How can an antibody cover exposed leucine and phenylalanine side chains while also satisfying the histidines and charged groups beside them? That is the problem posed by this site on a PII-like signaling protein from Burkholderiales.

The target sequence: MSPVMNNTKWEELRLRMCGLGALSPQFRVRNLHSGYLSAWDGEWFHHFYGRHEEDEWVEISVTSAAQREAVLRVLRSVHVPGVTTGTGFKIFGYVPLGTHVGYL

The starting antibody Fv: VH: EVQLVQSGAEVKKPGESLKISCKGSGYTFTSYAMGWVRQMPGKGLEWMGYIYPKRSDTRYSEKFKVQVTISADKSISTAYLQWSSLKASDTAMYYCARIGPSTERRGAMEVWGQGTLVTVSS VL: DIVMTQTPLSLSVTPGQPASISCRSSQSLLPDIAFLFRHWYLQKPGQSPQLLIYEASNRFSGVPDRFSGSGSGTDFTLKISRVEAEDVGVYYCMQAIQIPFTFGQGTKVEIK

The predicted pose of the binder on its target:
Amino acid sequence: MSPVMNNTKWEELRLRMCGLGALSPQFRVRNLHSGYLSAWDGEWFHHFYGRHEEDEWVEISVTSAAQREAVLRVLRSVHVPGVTTGTGFKIFGYVPLGTHVGYL
Amino acid sequence: EVQLVQSGAEVKKPGESLKISCKGSGYTFTSYAMGWVRQMPGKGLEWMGYIYPKRSDTRYSEKFKVQVTISADKSISTAYLQWSSLKASDTAMYYCARIGPSTERRGAMEVWGQGTLVTVSS
Amino acid sequence: DIVMTQTPLSLSVTPGQPASISCRSSQSLLPDIAFLFRHWYLQKPGQSPQLLIYEASNRFSGVPDRFSGSGSGTDFTLKISRVEAEDVGVYYCMQAIQIPFTFGQGTKVEIK
């Protein structure tokens, strides 16, 4: 697996999601080694703090057009590697070797 | 109404252990982080660390990391600050404070306990 | 650690006159959103600290409108348009953008 994010970008993402206030989205995290998938969580400030070396990907859920636009603006400003999903976005911490990833 | 009620004043000797408490009421205890702040006599405020009780996530200021233990008992909505071996330099007022979540007032200490005075002397 | 520097450290004010307290951080992490993580507290004599201003400029519940906050990046200001006797105490600024959270040294406000 090849890293495509760093702690500086993860920290900027965390703080900018806090900046969205009431439009801040739910997130969940896939562990790189165990494959554990966290429950959905809205607590970017307290729960998304620290090291992200084991975060394979982070999924974001959005429920309105206003929220989607606000979240997408943040993702673009941080320049994260990821994709749009049916209910939101997925941000890659790691990808298989030789994989090319798009940026949102 | 949200209230934080701390345990009473303590007079201890160096080397003794101590565990002080902060009981929250009027809100969902597990939904907010609880911080601890030290104020030495005649001095300003120092942030010591916090616990988020839902997951028992703790964060410490490096200065206090090996000096104290922060914990919580969710079943009684209570956070704790604990020393295994007190020093005279631990003499201070200790406050608990509820910390604002990600969606509003991020990191602000919104509601404070009344303080617990800890005096450590021989 | 981010160092928060308050000026002045002590302020003696004639009742009804304005007061202004400056707070400067040693670093400017994400200067465009830094204001979201800047808060002010008042500790009245013999009391616990109380939240006064959150996110640089928002008055907390019950705080009179004579208190206002402003600033961005590294430089933040708390103003009291007309100081009253109940405003005496020590004012602290705080940053919460980075652990450990840190307070300024405090500004003691007294009535002349």

All structures and effects on binding here are a model's predictions, plausible but unmeasured. H: and L: mark the binder's heavy and light chains, each numbered sequentially, and unprefixed residues belong to the target.

L:Ile99 rests against Tyr49 and hydrogen-bonds to it through its own backbone. How does L:I99V change binding? Predicted binding stays about as it is. Valine keeps both contacts, so the extra carbon of isoleucine seems dispensable. The starting design stays in place.

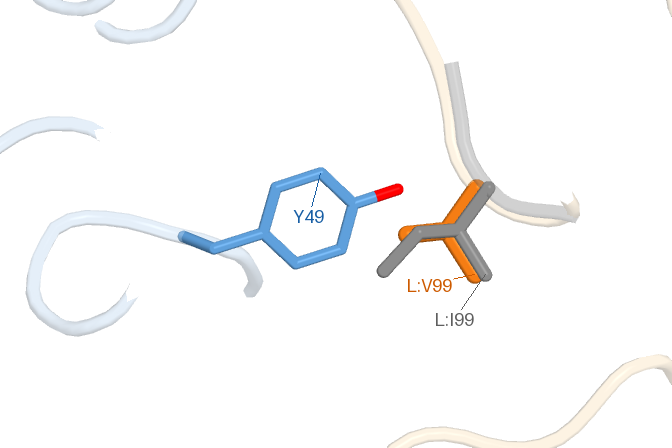
L:I99V beside Tyr49, with the old side chain gray, the new one orange and the target blue. Throughout, dashed lines are the polar contacts of just the one model drawn; the text counts only contacts that most of the models share.

L:Asp32 forms a salt bridge with Arg16. Could L:D32E cost the binder some of its grip? Yes, the predicted grip loosens greatly, and the candidate cannot be placed reliably on the target. The charge is unchanged, so the longer side chain may fit poorly here.

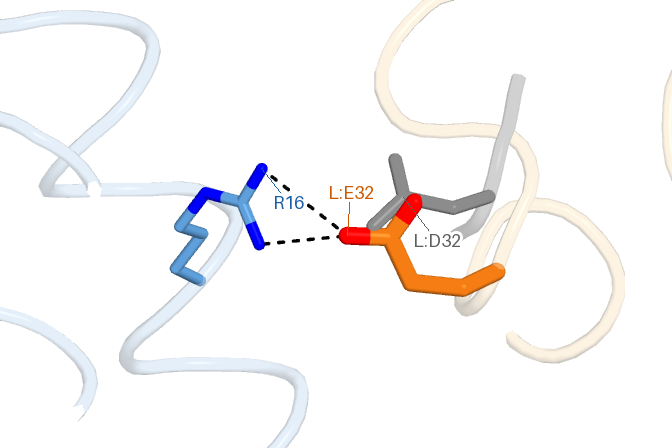
L:D32E beside the target's Arg16.

H:Arg55 pairs with Asp41 and touches His47, L:Asp32 pairs with Arg16, and L:Leu36 lies against Gly19. Does combining H:R55L, L:D32K and L:L36H hurt or help? It hurts badly in the prediction, leaving no trustworthy binding arrangement. Removing both salt bridges and putting lysine near Arg16 are plausible causes, though their effects cannot be separated.

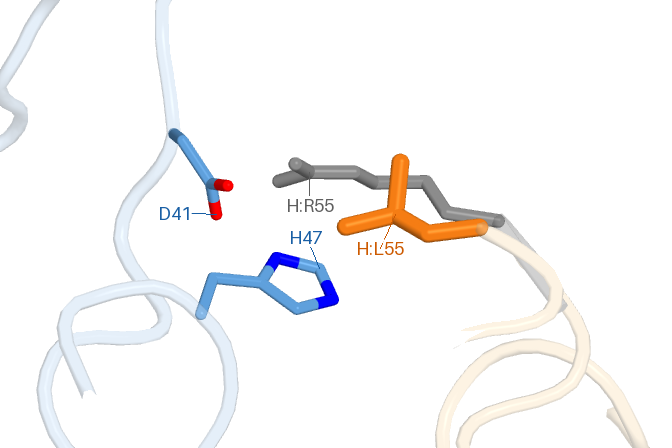
H:R55L, laid onto the earlier design's pose, with Asp41 and His47.

H:Arg59 touches Tyr49 and hydrogen-bonds to its backbone, while L:Phe37 covers Leu15, Cys18 and Phe45. Could you tell me whether H:R59K with L:F37Y improves affinity? No, predicted affinity drops sharply, and the complex becomes uncertain. Lysine may miss the backbone bond, or tyrosine may push a hydroxyl into a nonpolar patch.

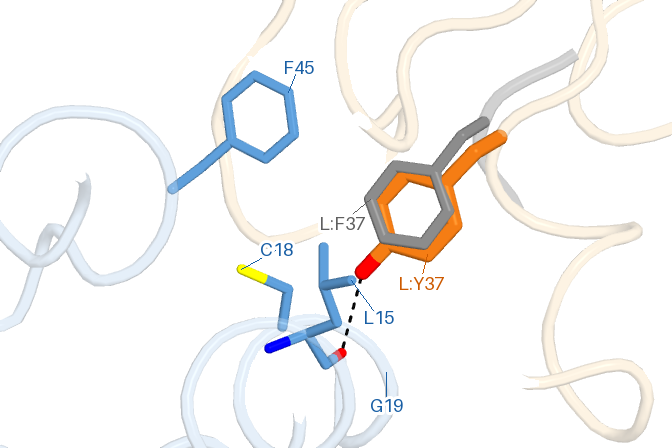
L:F37Y with Leu15, Cys18, Gly19 and Phe45.

In the third heavy-chain loop, H:Ser102 touches Cys18 and Phe45, and its backbone bonds to Glu43. Would H:S102M tighten or loosen the grip? Tighten it, the model predicts. Methionine keeps only the Phe45 contact, and H:Ala33 loses touch with His46. A larger nonpolar group may cover Phe45 better, but the contacts do not clearly explain the gain. This becomes the best design so far.

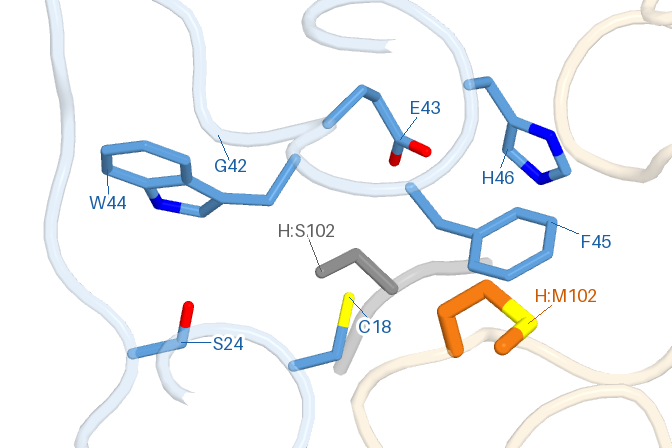
H:S102M with nearby target residues, including Cys18, Glu43 and Phe45.

H:Tyr52 now bonds to Glu43 and touches His46 and His47, H:Met102 meets Phe45, and L:Ile99 meets Tyr49. What do H:Y52M, H:M102T and L:I99P together do to binding? They boost predicted binding, and all are carried forward.

H:Thr102 hydrogen-bonds to Glu43 and to the backbone of Trp44 and Phe45. H:Met52 still touches both histidines, and L:Pro99 still touches Tyr49. Nearby, the H:Gly100 backbone gains a bond to His46, and H:Arg106 settles against Cys18 and Phe45 while losing a bond to the Gly19 backbone. Threonine's short, branched side chain may hold its hydroxyl well for this polar network, but no single change can take the credit.

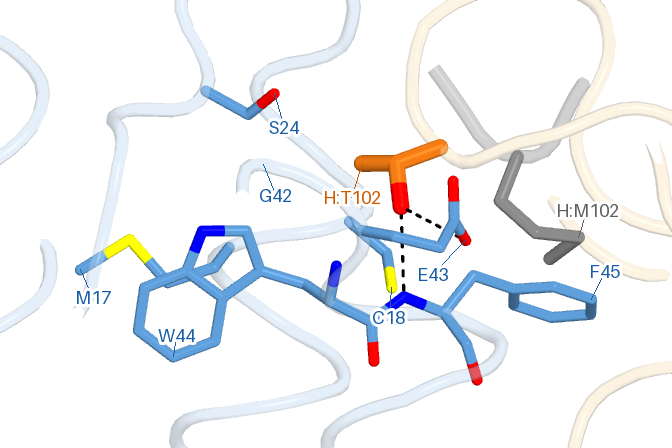
H:M102T with target residues including Glu43, Trp44 and Phe45.

H:Arg59 bonds to the Tyr49 backbone, L:Leu30 lies against Glu12 and Leu15, and L:Gln98 bonds to Glu11 and touches Tyr49. Could H:R59F, L:L30E and L:Q98N weaken the grip? Yes, the modelled grip loosens severely, with no dependable placement. Phenylalanine cannot replace arginine's hydrogen bond, glutamate may repel Glu12, and asparagine may fall short of Glu11.

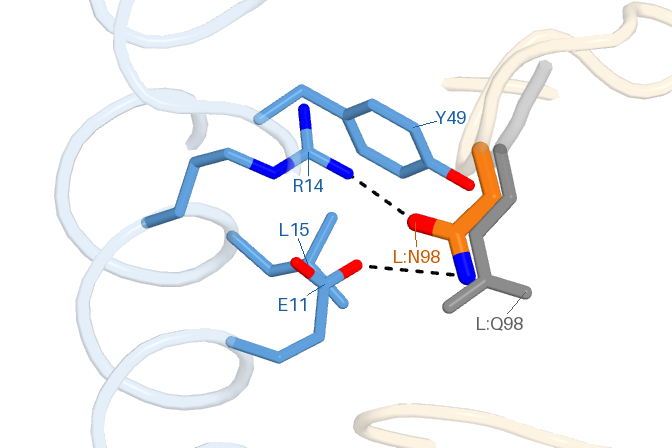
L:Q98N with Glu11, Arg14, Leu15 and Tyr49.

L:Ala96 only grazes Phe45. Does L:A96V hurt or help? Neither, by the prediction. Valine makes fuller contact with Phe45, but L:Gln98 loses its bond to Glu11, and the effects perhaps cancel. Alanine stays.

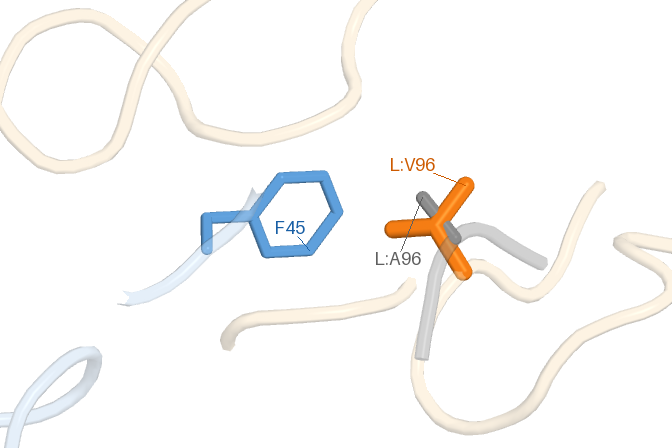
L:A96V beside the target's Phe45.

H:Arg55 holds Asp41 and His47, L:Asp32 pairs with Arg16, and L:Pro99 rests on Tyr49. Would you tell me whether H:R55T, L:D32Y and L:P99L improve affinity? No, computed affinity falls steeply. Leucine touches Tyr49 and adds a backbone bond to it, but the other new residues find no stable partner. The binder shifts, losing further contacts with Glu11, Leu15 and Tyr49, which suggests that the salt bridges help position it.

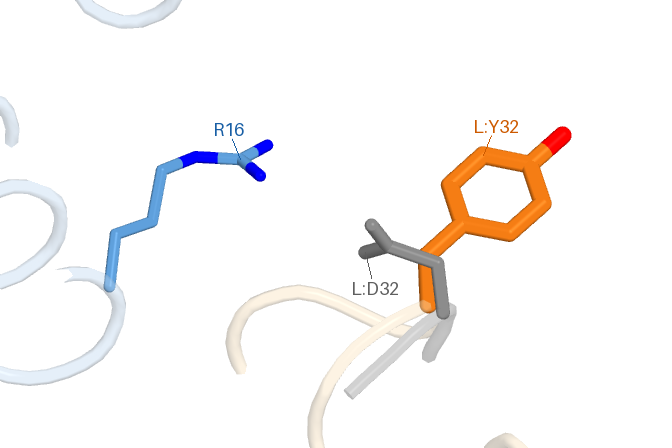
L:D32Y beside the target's Arg16.

In the best design so far, H:Ala33 of the first heavy-chain loop sits against His46. Would H:A33S tighten or loosen the grip? Loosen it, according to the model. Serine keeps the contact and adds a hydrogen bond to His46, so the contacts alone do not explain the loss. Possibly the bond does not repay the cost of taking a hydroxyl out of water in these surroundings.

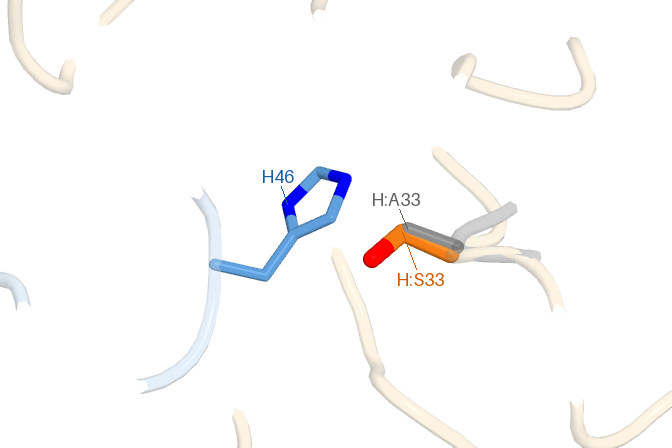
H:A33S beside the target's His46.

H:Ala33 touches His46, H:Thr102 bonds to Glu43, Trp44 and Phe45, and L:Pro99 touches Tyr49. How do H:A33S, H:T102S and L:P99I affect binding? They erode predicted binding heavily, and no reliable complex emerges. H:A33S is already unfavorable alone, and replacing threonine and proline may also make their loops more flexible.

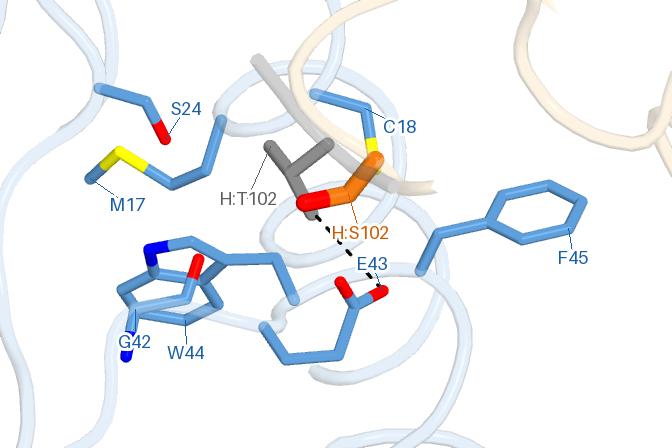
H:T102S with target residues including Glu43, Trp44 and Phe45.

H:Tyr50 both presses against His46 and hydrogen-bonds to it. Could H:Y50F cost some grip? No, the expected grip stays much as before. The ring still meets His46, and although its bond is gone, H:Asp57 gains one to His47. The hydroxyl seems dispensable, but without a gain the change is not kept.

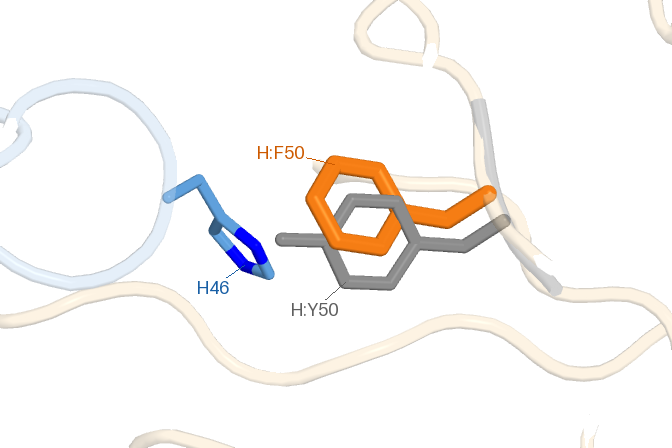
H:Y50F beside the target's His46.

L:Leu30 touches Glu12 and Leu15, and L:Phe37 spans Leu15, Cys18 and Phe45. Does L:L30D with L:F37N hurt or help? It hurts predicted binding greatly, and the candidate's position is left in doubt. Smaller polar side chains probably cover this greasy patch poorly, and an acid again lands near Glu12.

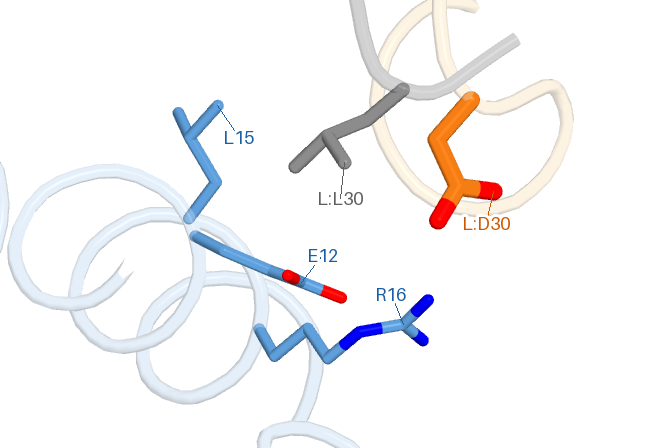
L:L30D with Glu12, Leu15 and Arg16.

H:Arg106 bonds to the Cys18 backbone and touches Phe45, L:Phe37 covers both residues and Leu15, and L:Pro99 meets Tyr49. May I ask whether H:R106K, L:F37I and L:P99Y improve affinity? No, modelled affinity drops far, with no credible arrangement to inspect. Lysine and isoleucine lack the flat groups that may suit this patch, and tyrosine could crowd Tyr49.

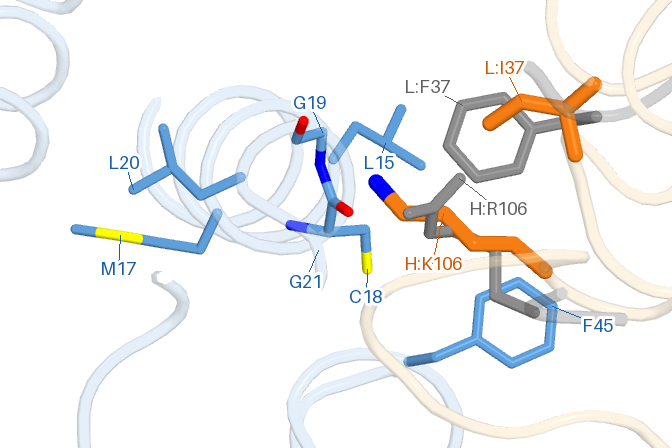
H:R106K and L:F37I, laid onto the earlier design's pose, with target residues including Leu15, Cys18 and Phe45.

H:Pro53 has no lasting contact with the target, whereas H:Thr102 bonds to Glu43, Trp44 and Phe45. Would H:P53T with H:T102S tighten or loosen the grip? Loosen it, and by a wide predicted margin. Serine touches Phe45, but of threonine's hydrogen bonds it keeps only the one from its own backbone to Glu43. H:Arg106 also leaves Phe45. Threonine's methyl group may orient the hydroxyl, though losing proline could separately disturb the second heavy-chain loop.

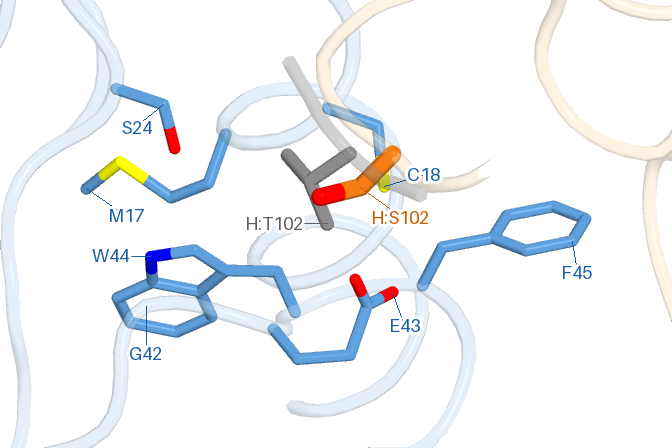
H:T102S with target residues including Cys18, Glu43, Trp44 and Phe45.

H:Ala33 and H:Ile99 both lie against His46. How does H:A33S with H:I99M change binding? It boosts predicted binding, making this candidate the best design so far.

Serine touches and bonds to His46, while methionine only brushes it. H:Tyr50 gains a bond to the His46 backbone, H:Asp57 bonds to His47, and H:Met52 reaches Glu43. Since H:A33S alone hurts the same design, H:I99M makes the difference, either by itself or in concert with serine. Its flexible, unbranched side chain may let the neighbors settle around the histidines.

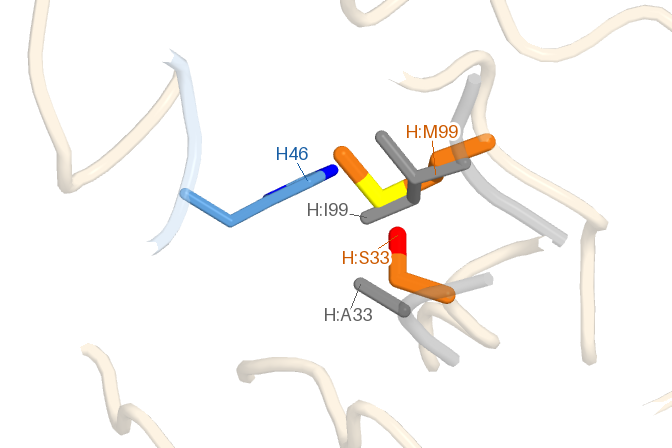
H:A33S and H:I99M beside the target's His46.

H:Met109, in the third heavy-chain loop, makes no consistent contact with the target. Could H:M109L cost any grip? Yes, the computed grip loosens greatly. Leucine also stays off the target, and H:Met99 gains contact with His46, but H:Tyr50 loses its bond to the His46 backbone and H:Thr102 loses hold of Trp44. H:Met109 probably supports the loop's shape in a way branched leucine cannot.

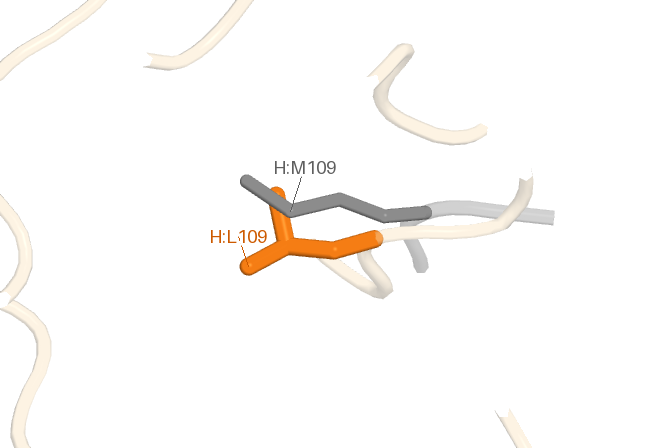
H:M109L, with no target residue close enough to be drawn.

H:Tyr50 holds His46, H:Arg106 holds Cys18 and Phae45, and L:Phe37 covers Leu15, Cys18 and Phe45. Do H:Y50L, H:R106H and L:F37Y hurt or help? They hurt severely in the model, which finds no convincing placement. The lost ring at His46, histidine's shorter reach and a hydroxyl in the nonpolar patch could each contribute.

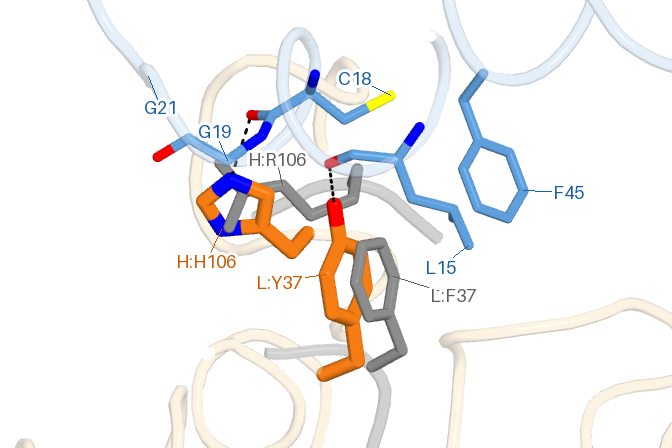
L:F37Y and H:R106H with target residues including Leu15, Cys18 and Phe45.

The best design overall carries H:A33S, H:Y52M, H:I99M, H:S102T and L:I99P. It is predicted to bind far better than the start, with moderate confidence in the interface.

Its sequence: VH: EVQLVQSGAEVKKPGESLKISCKGSGYTFTSYSMGWVRQMPGKGLEWMGYIMPKRSDTRYSEKFKVQVTISADKSISTAYLQWSSLKASDTAMYYCARMGPTTERRGAMEVWGQGTLVTVSS VL: DIVMTQTPLSLSVTPGQPASISCRSSQSLLPDIAFLFRHWYLQKPGQSPQLLIYEASNRFSGVPDRFSGSGSGTDFTLKISRVEAEDVGVYYCMQAIQPPFTFGQGTKVEIK

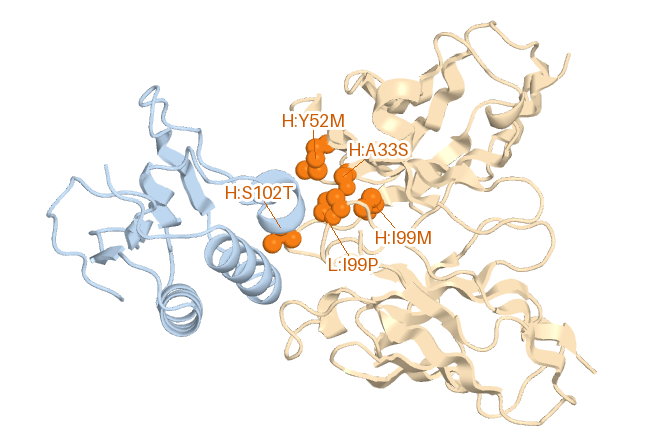
The final complex, with the target pale blue, the binder pale orange and the side chains that differ from the start as orange spheres.

For this target, the predictions favor nonpolar cover over Leu15, Cys18 and Phe45, supplied by L:Leu30, L:Ile33, L:Phe37 and L:Phe101. Around that patch they favor a short acid, L:Asp32, facing Arg16, a base, H:Arg55, facing Asp41, and the long hydrogen-bond donors H:Arg59 and H:Arg106 reaching the target's backbone. H:Thr102 suits the polar groups from Glu43 to Phe45. Near His46, the favored combination is an aromatic ring at H:50, methionine at H:52, and H:Ser33 accompanied by H:Met99.

The predictions argue against lengthening L:Asp32, introducing H:Ser33 alone, or swapping H:Met109 for leucine. Acids near Glu12 and replacements of L:Phe37 or the contacting arginines also look unfavorable, though that evidence comes only from combined changes.